An arginine on an alanine-rich helix marks this site on the SnoaL-like protein of Panacagrimonas perspica, which also includes a glutamate and two short loops. The binder is an antibody Fv. All structures and binding outcomes here are computed, and none is measured.

Target sequence: MSRNRETPLDKLLSAVQAGSVEGALAYLAPDARVRGSSEKQDTERPLAAFLRELIAGNPALVVRIRRSFRGGTRGVAQVTLDGLQSLPGSDAANVAGMWIDQAWVAVDRDGRIETLELHWCREQWARRREVHVHGPAAEAA

Starting antibody: VH: EVQLVQSGAEVKKPGSSVKVSCKASGYPLSESVVHWVRQAPGQSLEWIGYIFPGLDMIDYNQKFKNRATLTVDNPTNTAYMELSSLRSEDTAFYYCVNQRQQLLYWGQGTLVTVSS VL: DIQLTQSPSTLSASVGDRVTITCRASESISKYNVNYLTWFQQKPGKAPKLLMYAASKLMSGVPSRFSGSGSGTEFTLTISSLQPDDFATYYCQQTLETPYSFGQGTKVEVK

A model of the two together, with the target as the first chain:
Amino acid sequence: MSRNRETPLDKLLSAVQAGSVEGALAYLAPDARVRGSSEKQDTERPLAAFLRELIAGNPALVVRIRRSFRGGTRGVAQVTLDGLQSLPGSDAANVAGMWIDQAWVAVDRDGRIETLELHWCREQWARRREVHVHGPAAEAA
Amino acid sequence: EVQLVQSGAEVKKPGSSVKVSCKASGYPLSESVVHWVRQAPGQSLEWIGYIFPGLDMIDYNQKFKNRATLTVDNPTNTAYMELSSLRSEDTAFYYCVNQRQQLLYWGQGTLVTVSS
Amino acid sequence: DIQLTQSPSTLSASVGDRVTITCRASESISKYNVNYLTWFQQKPGKAPKLLMYAASKLMSGVPSRFSGSGSGTEFTLTISSLQPDDFATYYCQQTLETPYSFGQGTKVEVK
């Protein structure tokens, strides 16, 4: 059942949860960009490419929306991406079975997302990934 | 486990309509994509269309766009495919398919026979 | 619309044989490092069963004797050592864009 007050970001996240590439792309402006997807320094890339890689790489992905809200032209969602096999912008071999907490901030115009910013703690992710690959001893180091 | 149970076989006359139901358990159809696929006896699979209720999205294979109607009834968690102006070449098994990520859950199929 | 052509249409084989089935797309179905090609197995009187997605990724519970490869317009499904349970019809499907077309099928039958 659709909600009358859903933001384009809410709809995008629903499509990602369903594994619907067409649903995810339906709410993008032409040439929409994503920032902050890389584990390294902030880079910008096509949002469509990011979404396709996220969906295709994660056959058991669970998107948990902890909070979502709107501030002006921005939709904000605090999400957990769980059941990962890969994370675009990170080493895919090192993330199988992990989860990540992120804040997704979308700027939209005319019902379409122009930019998506991903906010997450890269230091904490790298440490958790190191423990995931090598076990608790790596955390102490 | 998601289970899809479809309505029983139907025999129809040319020019009539058929409505096949597909009741899901184990997952709300409103949060998933439901595809419909048919297979004439001894033939290949043919994609009819999908409905994504949560986004109010529907798309049809152009071959069926003027004859097929896909709906989902959220309270009963049941998908429907209606095909009008039936012809003998519409004789086929009709399947509903629930997509959750890369996971596909198929109904058992519904044979629709169109003969005069 | 994207057309898929499988070859061969029918294949006679014995238990233990290596079986290769080809699926050719009328245009590339590889995009953003993803191959939008799915393989199904269907036995008489049953709904198709998903074997693998993204051309090469096996579904849980599918025996490791099944493998897939390819990119662009050319894809293959290989059964390394055919078992009695593998006599069935195999279909490829593209999922890049609607209509999500299927190949015409390849029937693998007892020699």

Numbering is sequential along each chain. Antibody residues carry VH or VL, and unprefixed residues are the target's. Initially, CDR-L1 meets that arginine, Arg52, while VH Tyr50 and VL Tyr100 hydrogen-bond to Glu22. CDR-H2 covers the surface around Ala15 and Gly23, and CDR-H3 runs past Ala18 and Pro59. Each variant is compared with the parent sequence, the best design so far.

Problem. What does VH Phe52Met, in CDR-H2, do?

Solution. Predicted binding is far weaker. The phenylalanine ring rests on Ala15, Ala18 and Ser20, whereas the methionine variant cannot be placed reliably on the target. These small residues probably form a shallow surface that suits a rigid ring better than a flexible chain.

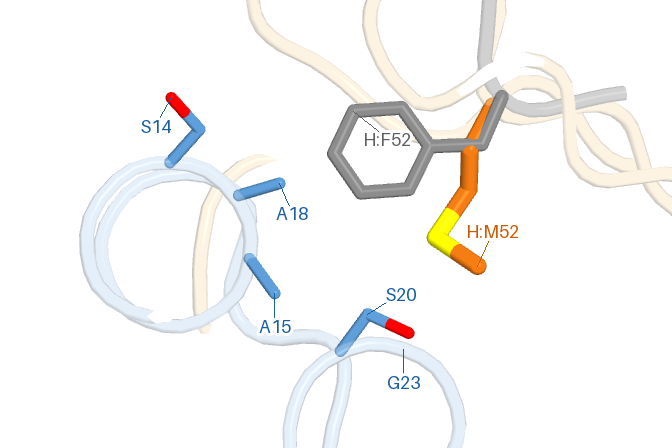
VH Phe52Met is shown near Ala15, Ala18 and Ser20, with the old side chain gray, the new one orange and target residues blue. These views use one predicted model apiece and draw its polar contacts as dashes; the text counts only contacts that most of the models share.

Problem. How do VH Arg100Leu in CDR-H3 and VL Val34Thr in CDR-L1 fare together?

Solution. Predicted affinity decreases. VH position 100 only grazes the target either way, and the threonine lies against Ala56 as the valine does. Nearby, VL Tyr36 loses its hydrogen bond to Arg52, which may outweigh the relief of VL Lys31 no longer being near that like charge. Neither substitution can be blamed individually.

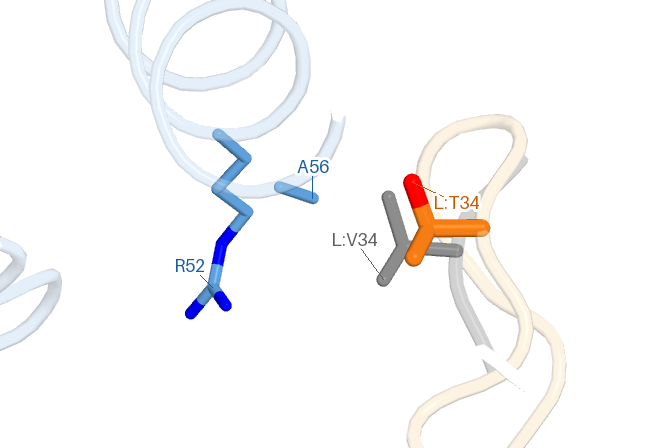
VL Val34Thr is shown with Arg52 and Ala56.

Problem. What follows from VH Leu55Ala in CDR-H2 with VL Glu97His in CDR-L3?

Solution. The pair is computed to be highly unfavorable, and no dependable bound arrangement emerges. In the parent sequence, the leucine covers Gly23 and Tyr27, while VL Glu97 hardly reaches Glu22. Lost hydrophobic contact is a plausible cause, though the histidine may contribute.

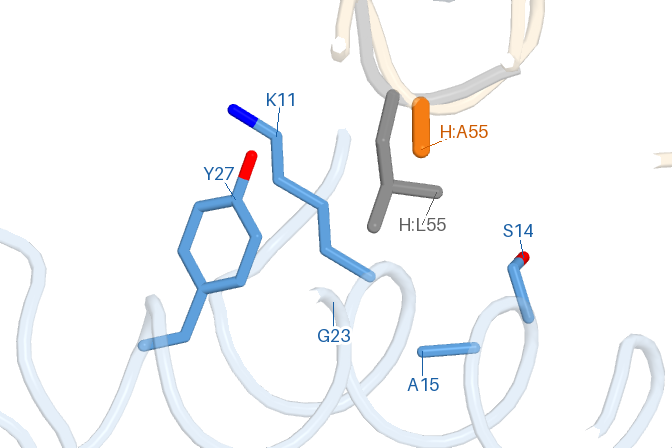
VH Leu55Ala is overlaid on the parent pose near Ala15, Gly23 and Tyr27.

Problem. What if VH Gln99Trp and VH Arg100Leu in CDR-H3 accompany VL Tyr36Trp in CDR-L1?

Solution. They are predicted to weaken binding greatly, leaving the antibody's placement uncertain. The original glutamine hydrogen-bonds to the Gly19 backbone and the tyrosine to Arg52, while VH Arg100 is peripheral. Bulky tryptophans may fit these polar contacts poorly, but the effects cannot be separated.

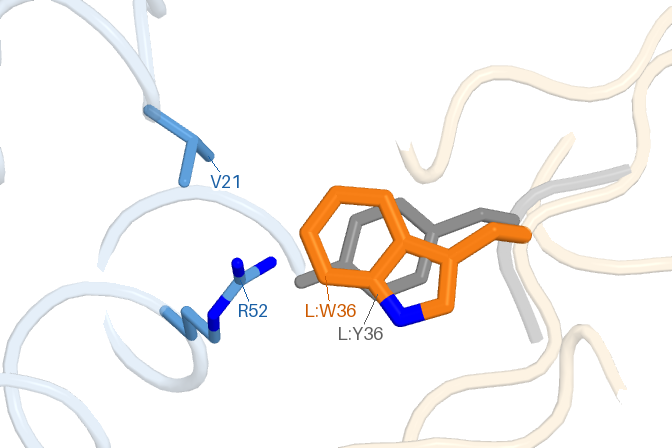
VL Tyr36Trp is overlaid on the parent pose beside Val21 and Arg52.

Problem. How does VH Gln99Asn behave with VL Tyr32Gln, in CDR-L1?

Solution. The pair is predicted to be harmless, with binding about the same. The shorter asparagine loses the Gly19 hydrogen bond. The new glutamine keeps the tyrosine's packing against Ala49 and Arg52 and adds a hydrogen bond to Arg52, while VH Leu55 and VL Lys31 gain packing. Gains and losses may cancel, and the parent sequence stays.

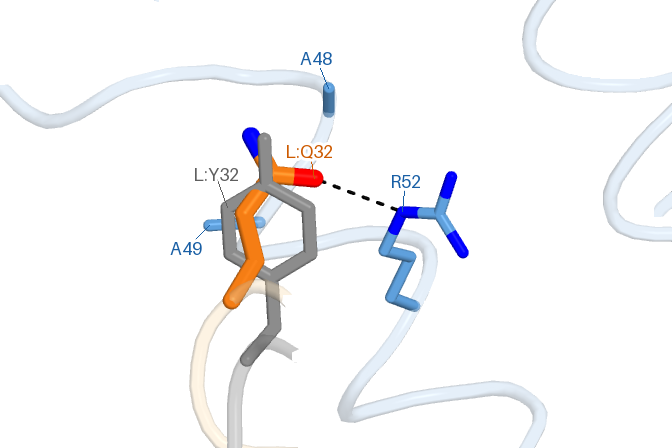
VL Tyr32Gln appears with Ala48, Ala49 and Arg52.

Problem. What is the effect of VH Tyr50Glu, in CDR-H2?

Solution. Predicted affinity decreases sharply, and the complex is no longer modelled with confidence. The tyrosine hydrogen-bonds to Glu22. A glutamate would replace that partner with a negative charge facing another, so repulsion is a likely explanation.

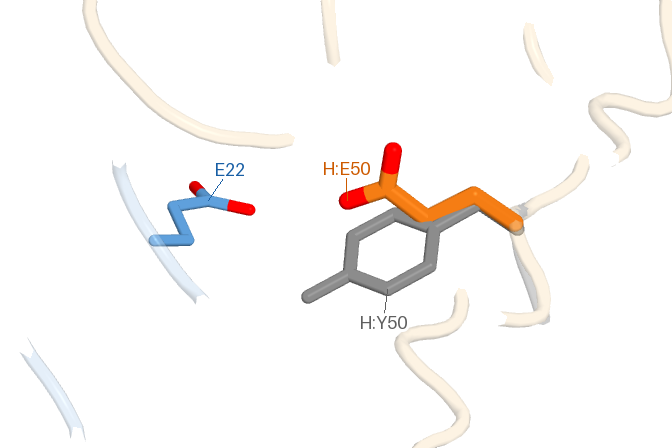
VH Tyr50Glu is overlaid on the parent pose beside Glu22.

Problem. What comes of VH Ser30Leu in CDR-H1 plus VL Thr98Tyr in CDR-L3?

Solution. Predicted binding is weaker. The leucine reaches Arg3, where the serine has no steady contact, and the tyrosine merely brushes Glu22, like the threonine. Despite some new packing elsewhere, the hydrogen bonds from VL Tyr36 to Arg52 and VL Tyr100 to Glu22 disappear, which may account for the decline.

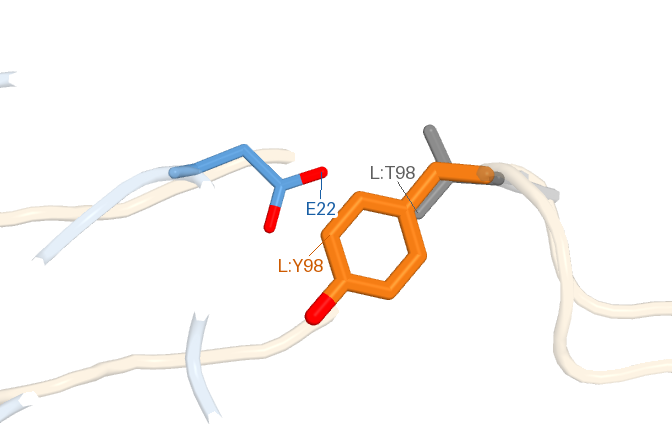
VL Thr98Tyr is shown near Glu22, with the parent laid onto the variant's pose.

Problem. What happens with VH Leu55Asp in CDR-H2 and VH Gln101Ile in CDR-H3?

Solution. The combination is predicted to be very harmful and yields no trustworthy pose. Aspartate brings charge to where leucine meets Gly23 and Tyr27. Isoleucine lacks the amide with which glutamine hydrogen-bonds to the backbone of Val16 and Gln17. Either change could be responsible.

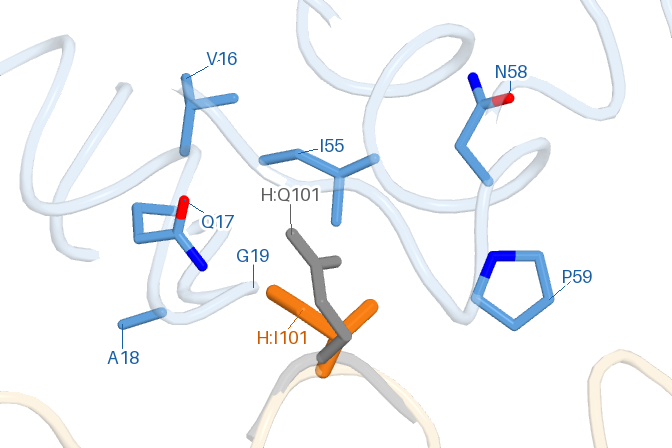
VH Gln101Ile is overlaid on the parent pose near Val16, Gln17, Ala18 and Pro59.

Problem. How does VH Arg100Ile in CDR-H3 perform with VL Lys31Met in CDR-L1?

Solution. Predicted binding is stronger. The lysine holds a positive charge near Arg52, whereas the neutral methionine packs against it. The isoleucine remains marginal at Ala18 and Pro59, and VH Leu55 gains contact with Lys11 and Ala15. Relief of repulsion is a reasonable inference, although neither substitution is tested alone. Both enter the parent sequence.

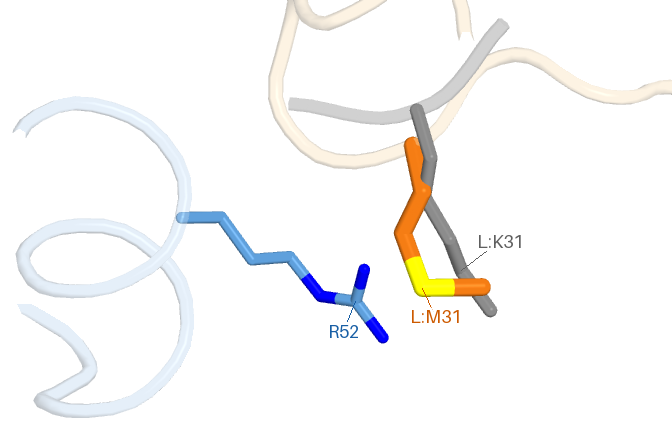
VL Lys31Met is shown beside Arg52.

Problem. What does VL Val34Leu, in CDR-L1, do on its own?

Solution. It is predicted to weaken binding greatly. Valine touches Arg52 and Ala56, and leucine additionally reaches Glu53. Elsewhere VL Tyr32 loses Ala48 and VH Met57 gains Ala26. These modest shifts do not explain so large a drop.

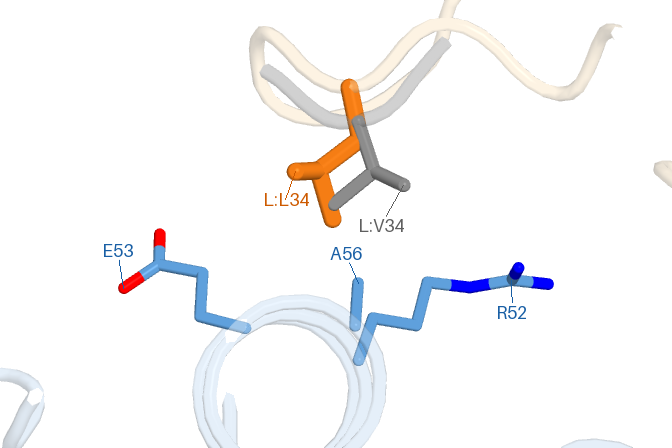
VL Val34Leu appears with Arg52, Glu53 and Ala56.

Problem. And VL Tyr32Asp, in the same loop?

Solution. Predicted affinity increases. The tyrosine lies against Ala48, Ala49 and Arg52. Aspartate gives up Ala48 but keeps the others and forms a salt bridge with Arg52, suggesting that complementary charge is worth more here than a broad ring. This substitution is carried forward.

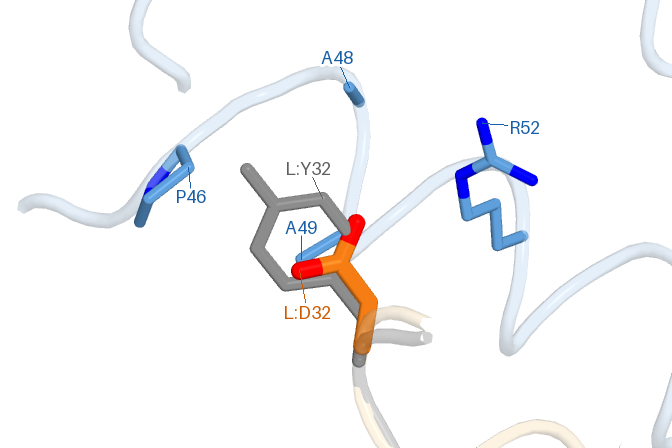
VL Tyr32Asp is shown with Pro46, Ala48, Ala49 and Arg52.

Problem. What results from VH Glu31Lys, VH Pro53Gln and VH Gln101Val, one in each VH CDR?

Solution. The set is computed to be favorable. VH position 31 still only skims Ala18, and VH position 53 loses a faint contact with Arg3. The valine forfeits side-chain hydrogen bonds to the backbone of Val16, Gln17 and Leu61, but keeps the main-chain bond to Ala18 and the packing against Pro59 and Leu61.

VH Leu103 now meets Pro59 and Ala60, while VH Leu55 leaves Gly23 and VL Tyr53 loses a hydrogen bond to Ala56. Better nonpolar fit around Pro59 may explain the gain, but no single substitution can be credited. All three join the parent sequence.

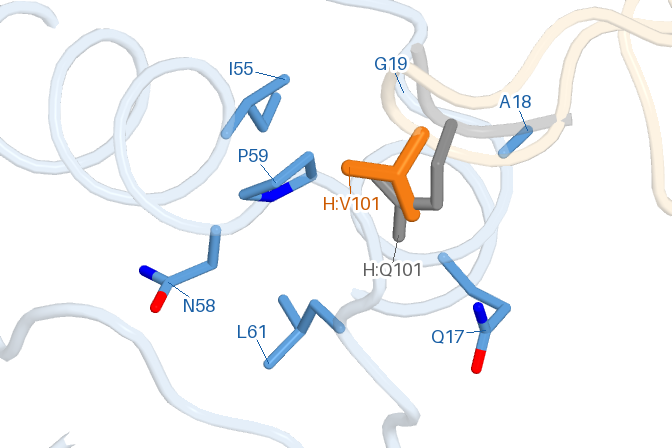
VH Gln101Val is shown among Gln17, Ala18, Pro59 and Leu61.

Problem. How do VH Leu55Tyr in CDR-H2 and VL Leu96Tyr in CDR-L3 fare?

Solution. Predicted binding is much weaker, with no reliable placement. VH Leu55 sits against Lys11 and Ala15, and VL Leu96 scarcely reaches Arg52. Either larger ring might crowd the interface.

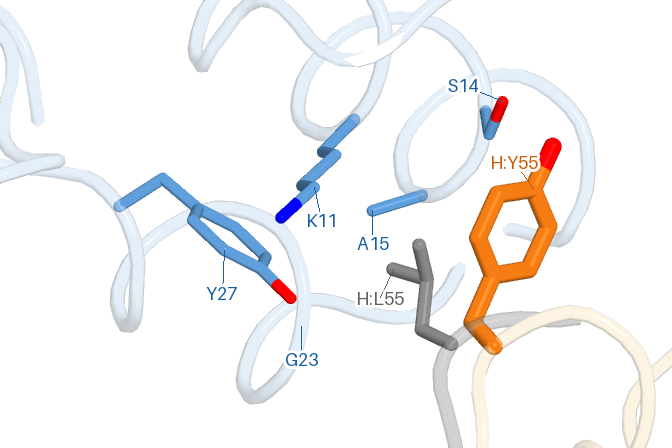
VH Leu55Tyr is overlaid on the parent pose near Lys11, Ala15 and Tyr27.

Problem. What about VH Met57Tyr in CDR-H2 with VH Ile100Met in CDR-H3?

Solution. The pair is computed to be unfavorable. The tyrosine keeps Gly23 but trades Glu22 for Ala26, while VH position 100 retains the same glancing contacts. Lost packing against Glu22 may matter, though this variant does not isolate it.

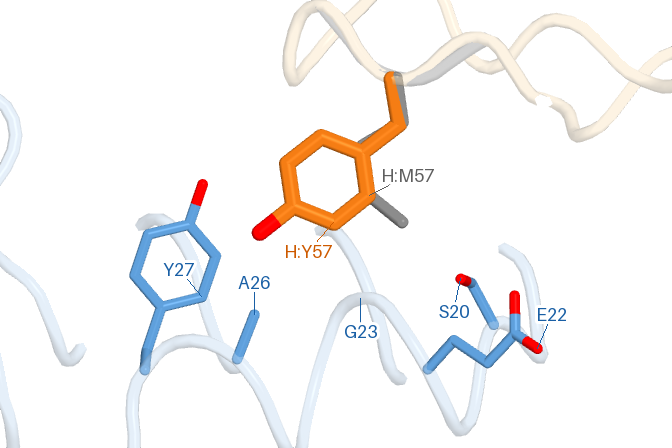
VH Met57Tyr appears with Glu22, Gly23 and Ala26.

Problem. What do VH Tyr50Leu in CDR-H2 and VL Tyr36Arg in CDR-L1 do together?

Solution. Predicted affinity decreases steeply. The tyrosines' hydrogen bonds and packing with Glu22 and Arg52 vanish, and the antibody adopts a different pose. There the leucine grazes Met98, and the new arginine pairs with Asp82, lies against Trp99 and approaches the like-charged Arg64. The original pose probably suffers because leucine cannot hydrogen-bond to Glu22 and arginine would repel Arg52.

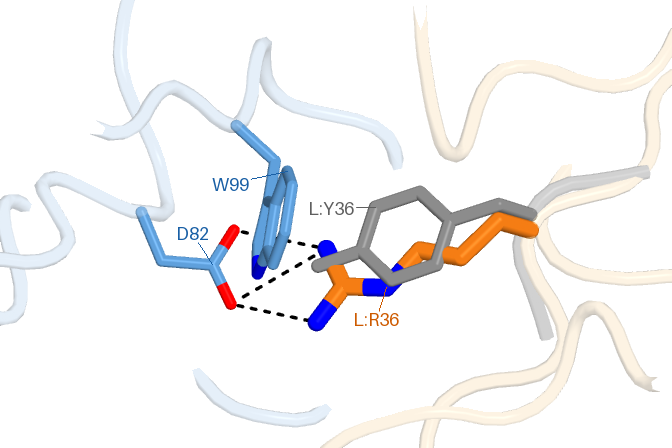
VL Tyr36Arg is shown with Asp82 and Trp99, with the parent laid onto the variant's pose.

The best design overall carries VH Glu31Lys, VH Pro53Gln, VH Arg100Ile, VH Gln101Val, VL Lys31Met and VL Tyr32Asp. Its interface is modelled confidently, and its predicted binding is far stronger than the starting antibody's.

Final antibody: VH: EVQLVQSGAEVKKPGSSVKVSCKASGYPLSKSVVHWVRQAPGQSLEWIGYIFQGLDMIDYNQKFKNRATLTVDNPTNTAYMELSSLRSEDTAFYYCVNQIVQLLYWGQGTLVTVSS VL: DIQLTQSPSTLSASVGDRVTITCRASESISMDNVNYLTWFQQKPGKAPKLLMYAASKLMSGVPSRFSGSGSGTEFTLTISSLQPDDFATYYCQQTLETPYSFGQGTKVEVK

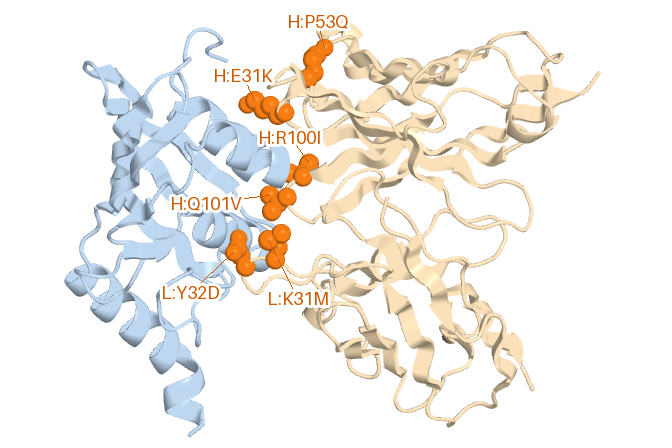
The final complex is shown with the target pale blue, the antibody pale orange and side chains that differ from the start as orange spheres.

Around Arg52, the predictions favor an aspartate at VL 32, the only gain traced to a single substitution, along with a neutral packing residue at VL 31, a compact valine at VL 34 and a hydrogen-bonding tyrosine at VL 36. For Glu22 they favor tyrosines at VH 50 and VL 100, with VH Met57 alongside. The surface around Ala15 suits an aromatic ring at VH 52 and leucine at VH 55. CDR-H3 does best combining hydrogen bonds to the target backbone, from VH 99, 101 and 102, with nonpolar packing around Pro59 from VH Val101 and VH Leu103.

The predictions argue against negative charge facing Glu22, methionine at VH 52 and leucine at VL 34. Less certainly, because the substitutions come in combinations, they also discourage positive charge beside Arg52, replacing VH Leu55, and changes that cost the tyrosines their hydrogen bonds to Glu22 and Arg52.